Student: This site poses a mixed problem: greasy patches sit beside charged side chains and loops with exposed backbone. A binder must bury oil without stranding charge. The target is aminodeoxyfutalosine nucleosidase from Actinomycetes, and the binder is a three-helix miniprotein.

Target: MTIDRSTLVVAATRAEARYVPADTRLLITGIGKVRAATALTRALAGDGDVPVRQVVNVGTAGALHDHHAGLYLPSVVVEHDISATELRAMGYPVVDRWEMAGGDGTVLASGDTFVADPGRRATLAAIADLVDMEGCAVAHVSAEFGVPCRMVKVVSDSADEGALDWPSLVDAAARQLGEWLTTAEW

Starting binder: GKFSFSPSLTFEEALEEFLELLNEVKPDEEDFFSLMTAFHDYVKENRGKFSEEDLKRFYSLAKLLQQ

Backbone model:
């Protein structure tokens, strides 16, 4: 399998992308909505030799429910830190939800606020399965450029003491992301 | 100046302190990684003192924080 040059793989950090195949068109954005939107807009607006015809966002995600672990293909991304209901009531046409290509039914809540508060977690768990900090920006910009977007998110779970080591958790996720990119249908 | 958690803390006390500190750091800063490492080390060094419920809460939290 070889990802063609019309596919752009997008990751927030180099660590998450460590095992993306070497000949892959890859964008590293930085963490959060602003950095992701800025980098992706610049990449999609550029006059490259090969137009980007799909975006694939790869990365880690937090589990909102205890049973979630492993690799997921979110079908829906929801921006969780914009006041969309209130803005719509005021008449502003806000989009806070995007449907993803090739999804598995998983819902990703996405935003700049790092979710650690138990109350906030419970609120998001009622409407979503996973949480990240870049997905909604990637989805938003892709939609603005009319480019299909797929998402691949991993929750690392280890049964041993190494699972409590942050770099090891990220590296385990990166390996799963690389394997998926190698074995997926393109 | 980095973070540490006293072995004399219970899991609940350490968790409360960890969450309070976590609200004060940014995810892409050295302090975030230092805090994660310190809490990880505390749990690793003291796991024999924790209930099965405490460990399940820790693993659930570790999965949440991978955002």
């Amino acid at each position: 399998m070889t990802i063609d040059r019309s596919t752009l793989v997008v990751a927030a950090t180099r660590a998450e992308a460590r095992y993306v195949p070497a000949d892959t068109r890859l964008l590293i954005t930085g963490i959060g909505k602003v950095r992701a939107a800025t980098a992706l807009t610049r990449a999609l607006a550029g006059d490259g030799d090969v137009p980007v015809r799909q975006v694939v966002n790869v990365g880690t995600a937090g589990a909102l429910h205890d049973h979630h672990a492993g690799l997921y293909l979110p079908s829906v991304v929801v921006e969780h830190d914009i006041s969309a209901t209130e803005l719509r009531a005021m008449g502003y046409p806000v989009v806070d939800r995007w449907e993803m290509a090739g999804g598995d039914g998983t819902v990703l809540a996405s935003g700049d606020t790092f979710v650690a508060d138990p109350g906030r977690r419970a609120t998001l768990a009622a409407i979503a399965d996973l949480v990240d900090m870049e997905g909604c920006a990637v989805a938003h910009v892709s939609a603005e450029f009319g480019v299909p977007c797929r998402m691949v998110k991993v929750v690392s779970d280890s049964a041993d003491e190494g699972a409590l080591d942050w770099p090891s958790l990220v590296d385990a996720a990166a390996r799963q992301l690389g394997e998926w990119l190698t074995t997926a249908e393109w | 100046g980095k973070f540490s958690f006293s072995p004399s803390l219970t899991f609940e006390e350490a968790l409360e302190e960890f969450l309070e500190l976590l609200n004060e750091v940014k995810p892409d800063e050295e302090d975030f990684f230092s805090l994660m490492t310190a809490f990880h080390d505390y749990v690793k060094e003291n796991r024999g003192k924790f209930s099965e419920e405490d460990l399940k809460r820790f693993y659930s939290l570790a999965k949440l924080l991978q955002q």

Tutor: One caution first: the structures are models, and every outcome is a computed shift in binding that nobody has measured. The starting binder is our first parent.

Student: Take the binder's L64, on helix 3. What does L to K at position 64 do?

Tutor: It is strongly disfavored by the calculation, so the parent stays. L64 rests against the target's V115, A116 and R121; with K64, the model no longer places the binder reliably. Probably a positive charge suits neither the greasy neighbors nor R121.

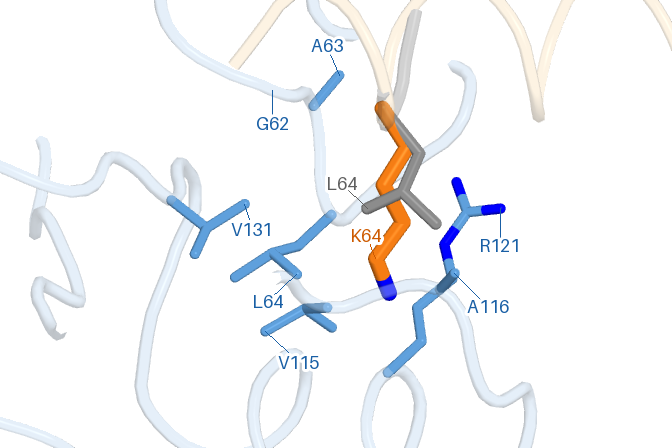
Close-up of L to K at position 64 (old side chain gray, new one orange, target blue), laid onto the parent's pose near V115, A116 and R121. These views use one predicted model apiece and draw its polar contacts as dashes; the description keeps to bonds found in a majority of the models.

Student: On helix 2, R47 forms a salt bridge with the target's E161. What about R to K at position 47?

Tutor: The candidate scores level with the parent in silico, and the parent is kept. K47 keeps the salt bridge, which likely explains the tie: either positive side chain can answer E161.

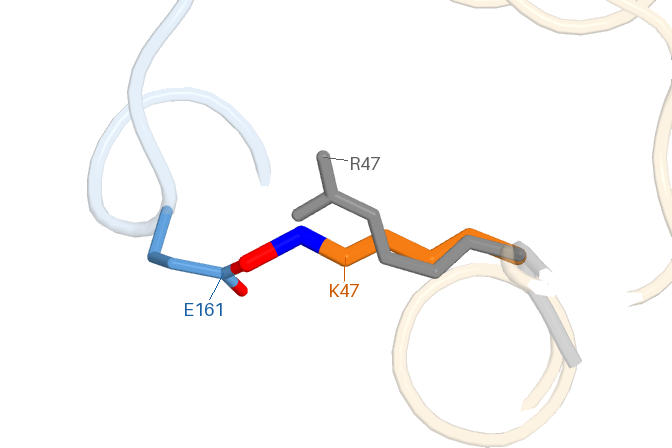
Close-up of R to K at position 47, with the target's E161.

Student: Next, a double: K to V at position 44, on helix 2, and F to V at position 58, on helix 3.

Tutor: A predicted loss, so neither mutation is carried forward. K44 lay along the target's E161, and V44 touches nothing steadily. V58 still meets L164, as F58 did, though valine is smaller. Less contact overall may be the cause, but the pair can't be split.

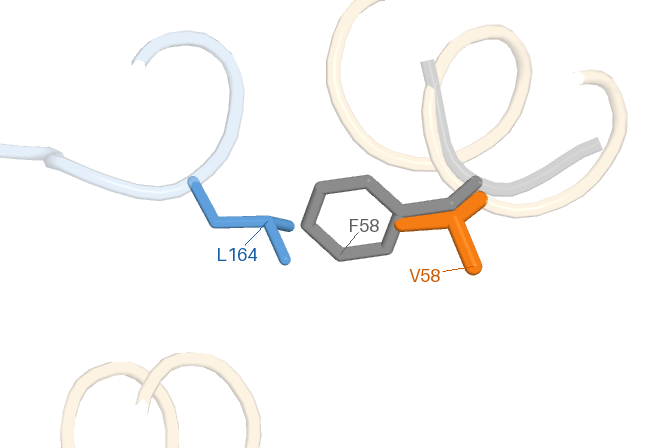
Close-up of F to V at position 58, with the target's L164.

Student: Now two neighbors on helix 3, K to M at position 63 and L to M at position 64?

Tutor: This candidate is far inferior by the score, and the parent remains. K63's side chain hydrogen-bonds to the backbone of the target's D66 and H68, while L64 covers V115, A116 and R121. The double mutant has no reliable placement. Methionine can't replace lysine's hydrogen bonds, which may matter here, but the blame can't be divided.

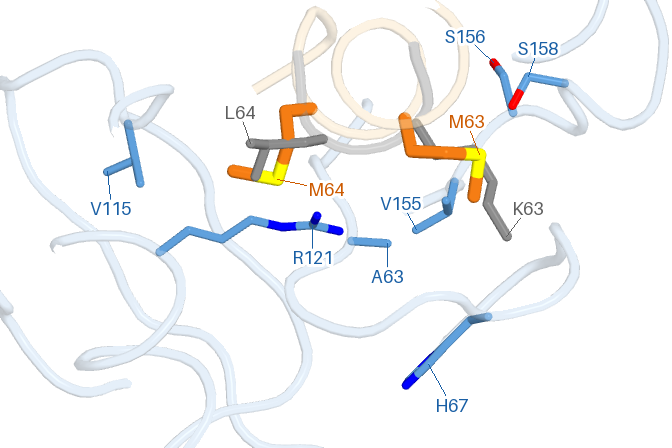
Close-up of K to M at position 63 and L to M at position 64, near the target's A63, V115, R121 and V155.

Student: H40, on helix 2, hydrogen-bonds to the backbone of the target's E161 and touches L164. And H to F at position 40?

Tutor: It is expected to enhance affinity, and F40 joins the parent. The hydrogen bond goes, but F40 now lies against the target's A163, L164, W166 and L169. A greasy ring seems better matched to that greasy patch.

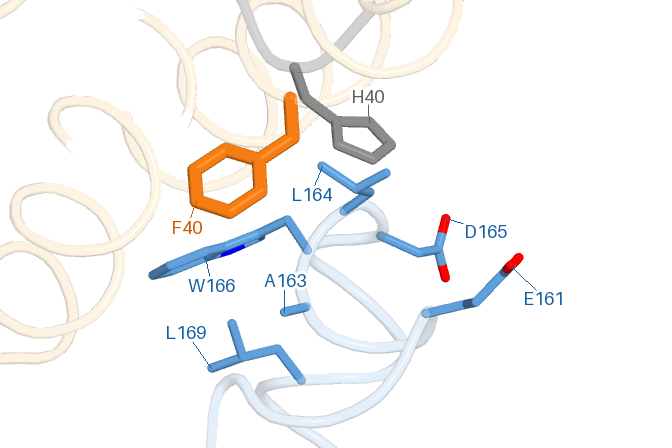
Close-up of H to F at position 40, with the target's A163, L164, W166 and L169.

Student: With F40 in place, consider F to P at position 33, on helix 2, plus Y to H at position 59, on helix 3.

Tutor: No real change is predicted, and the parent stays. F33 covered the target's W166, P167 and V170; P33 hardly reaches W166. H59 trades A163 and L164 for a hydrogen bond to S158, and the binder's D28 gains a salt bridge with R35. Gains and losses may offset, but the contacts don't prove it.

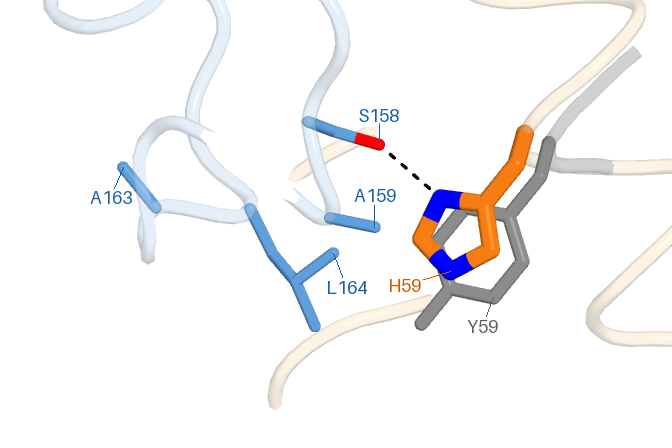
Close-up of Y to H at position 59, near the target's S158, A163 and L164.

Student: Back on helix 3: L to I at position 64 with L to N at position 65?

Tutor: The pair underperforms in silico and is dropped. I64 still has greasy company, the target's V115 and V131 among it, and N65 still touches F114 as L65 did. Polar asparagine is perhaps a poorer partner for that ring, but no single-mutation test settles it.

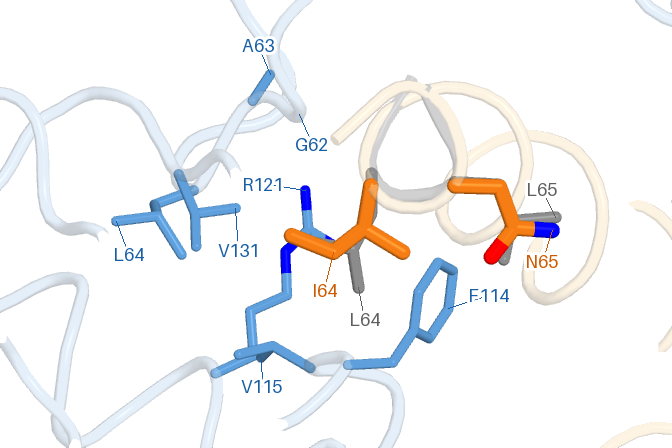
Close-up of L to I at position 64 and L to N at position 65, near the target's F114, V115, R121 and V131.

Student: What about L to R at position 64 together with Q to L at position 67, in the loop after helix 3?

Tutor: Inferior by the score, so the parent holds. R64 hydrogen-bonds to the backbone of the target's V115 and A116, yet sits near R121, a like charge. Q67's side chain had bonded to V115's backbone; L67 can't, and shifts toward I31 and M133. Either change could contribute.

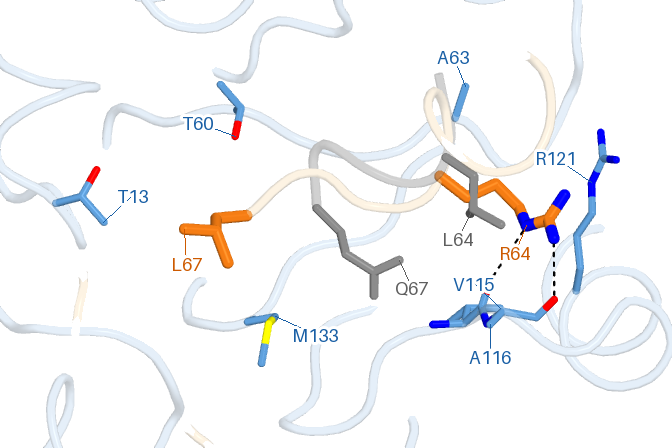
Close-up of L to R at position 64 and Q to L at position 67, near the target's V115, A116, R121 and M133.

Student: R57, on helix 3, has no steady target contact. Does R to E at position 57 matter?

Tutor: Hardly: the calculation rates it even with the parent, which is retained. E57 has no steady contact either, so even a reversed charge probably has little to act on.

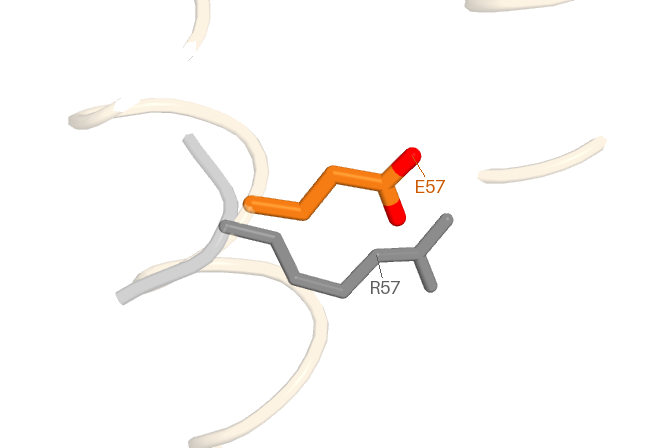
Close-up of R to E at position 57, where no target residue is near enough to be drawn.

Student: Two on helix 2, then: M to W at position 36 and K to I at position 44.

Tutor: A large predicted loss, and the parent stands. M36 covers the target's W166, while K44 touches L164 and pairs with D165. The mutant is not placed reliably. Isoleucine can't make that salt bridge, and tryptophan is much bulkier than methionine; which hurts more is unknown.

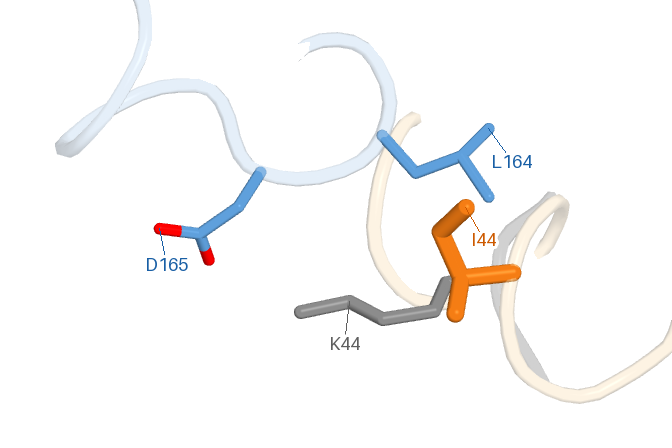
Close-up of K to I at position 44, laid onto the parent's pose near the target's L164 and D165.

Student: P27 lies in the loop before helix 2, and A62 on helix 3 has no steady contact. Try P to F at position 27 with A to R at position 62?

Tutor: The pair greatly outperforms the parent in silico, and both mutations are carried forward. P27 only grazed the target's I31; F27 covers I31, G32, D112 and M133. R62 forms a salt bridge with D157 and hydrogen-bonds to S158's backbone. New greasy contact and a matched charge both make sense, but their shares are unknown.

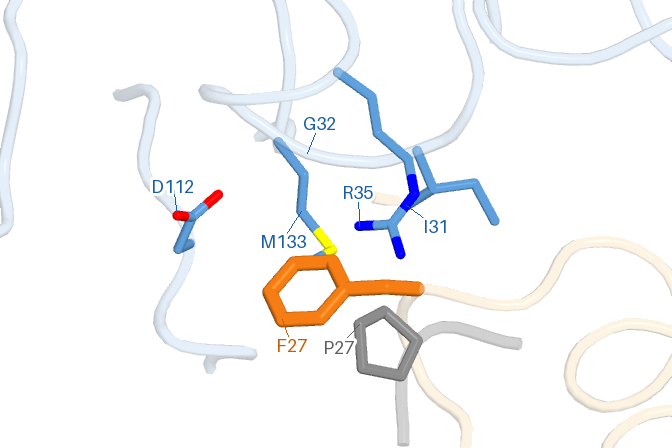
Close-up of P to F at position 27, with the target's I31, G32, D112 and M133.

Student: D41, on helix 2, sits near the target's D165, a like charge. Does D to N at position 41 help?

Tutor: The prediction barely moves, so D41 stays. N41 removes the like charge but only grazes L164 and D165. The repulsion was perhaps too weak to count for much.

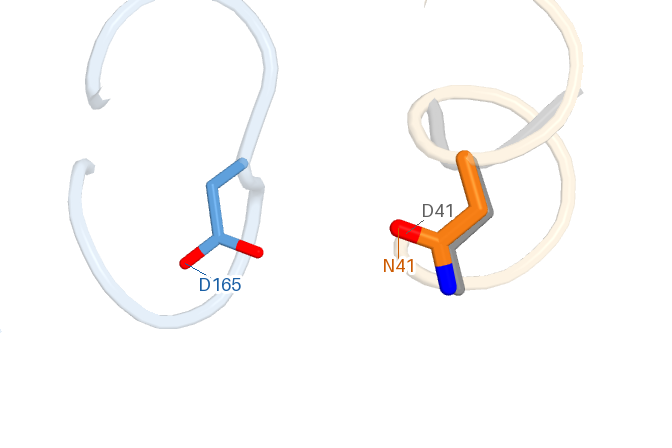
Close-up of D to N at position 41, with the target's D165.

Student: And Q to E at position 67, alone?

Tutor: It is expected to reduce affinity severely, and Q67 is kept. E67 still hydrogen-bonds to the backbone of the target's V115 and still touches F114, so losing those isn't the reason. It also lies against D132, where a negative charge is probably unwelcome.

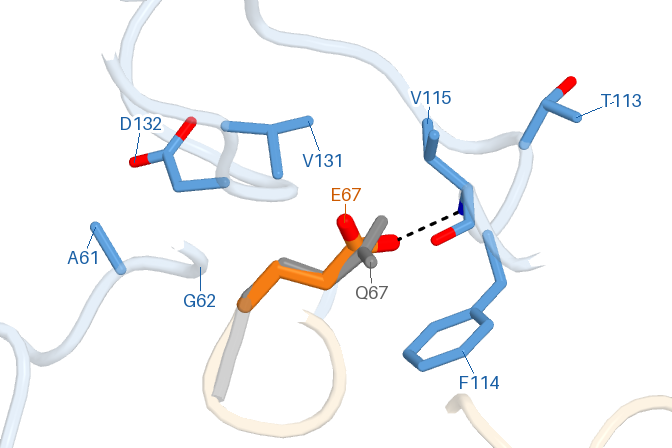
Close-up of Q to E at position 67, near the target's F114, V115, V131 and D132.

Student: Then F to Y at position 40, revisiting that greasy patch?

Tutor: Neither favored nor disfavored by the calculation; F40 remains. Y40 keeps the contacts with the target's L164, W166 and L169, so the aromatic ring appears to matter more than the added hydroxyl.

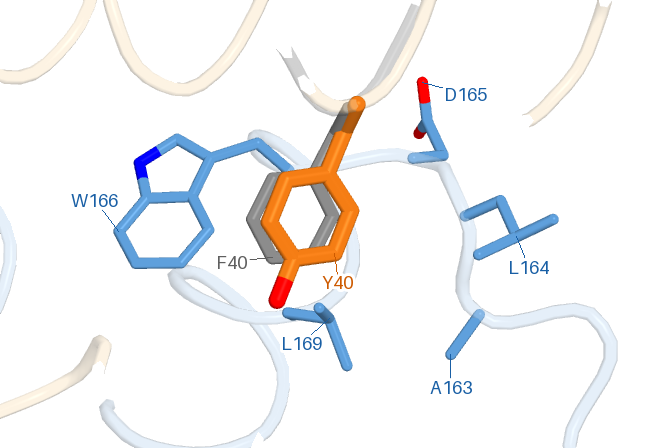
Close-up of F to Y at position 40, with the target's L164, W166 and L169.

Student: What if Q67 loses its side chain, Q to G at position 67?

Tutor: That is a predicted loss, and the parent is unchanged. Contacts with the target's F114, V115 and V131 vanish, along with the side chain's hydrogen bond. G67 makes only a backbone-to-backbone bond with M133, which seems too little to compensate.

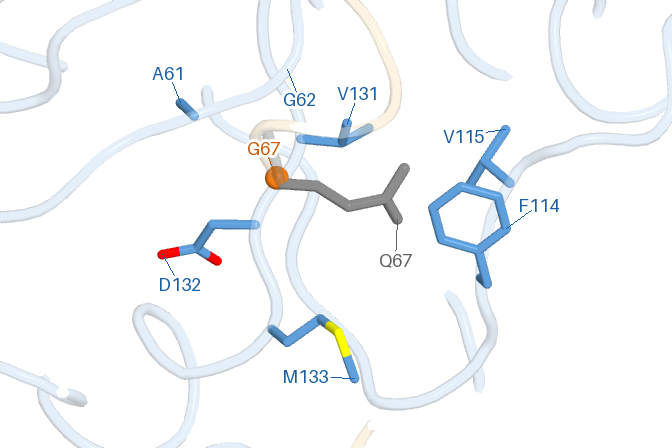
Close-up of Q to G at position 67, near the target's F114, V115, V131 and M133.

Student: So which design comes out on top?

Tutor: The parent carrying F27, F40 and R62, which is far superior to the starting binder by the score.

Final binder: GKFSFSPSLTFEEALEEFLELLNEVKFDEEDFFSLMTAFFDYVKENRGKFSEEDLKRFYSLRKLLQQ

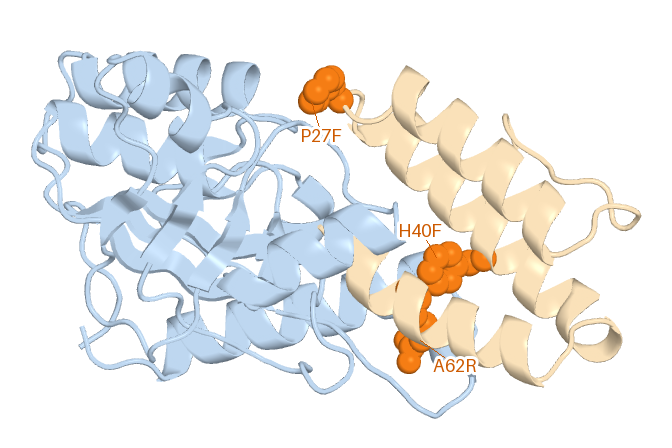
The whole final complex, target pale blue and binder pale orange, with the changed side chains as orange spheres.

Student: What does this target want from a binder, then?

Tutor: The predictions favor an aromatic side chain at position 40, phenylalanine or tyrosine, against the target's L164, W166 and L169. They favor F27 and R62 together, one covering I31 and M133, the other pairing with D157.

Position 64 favors leucine: lysine alone does badly, and arginine, methionine and isoleucine fall short in pairs. Position 67 favors glutamine, neutral but able to hydrogen-bond; avoid glutamate near D132, and glycine, which gives up the side chain. Position 47 accepts either positive residue near E161.

Keeping K44, K63 and M36 looks prudent, though their replacements were tested only in pairs. Positions 41 and 57 tolerate the changes tried, so effort is better spent elsewhere. In short, the predictions favor grease on grease, opposite charges together, and no like charge pressed against R121 or D132.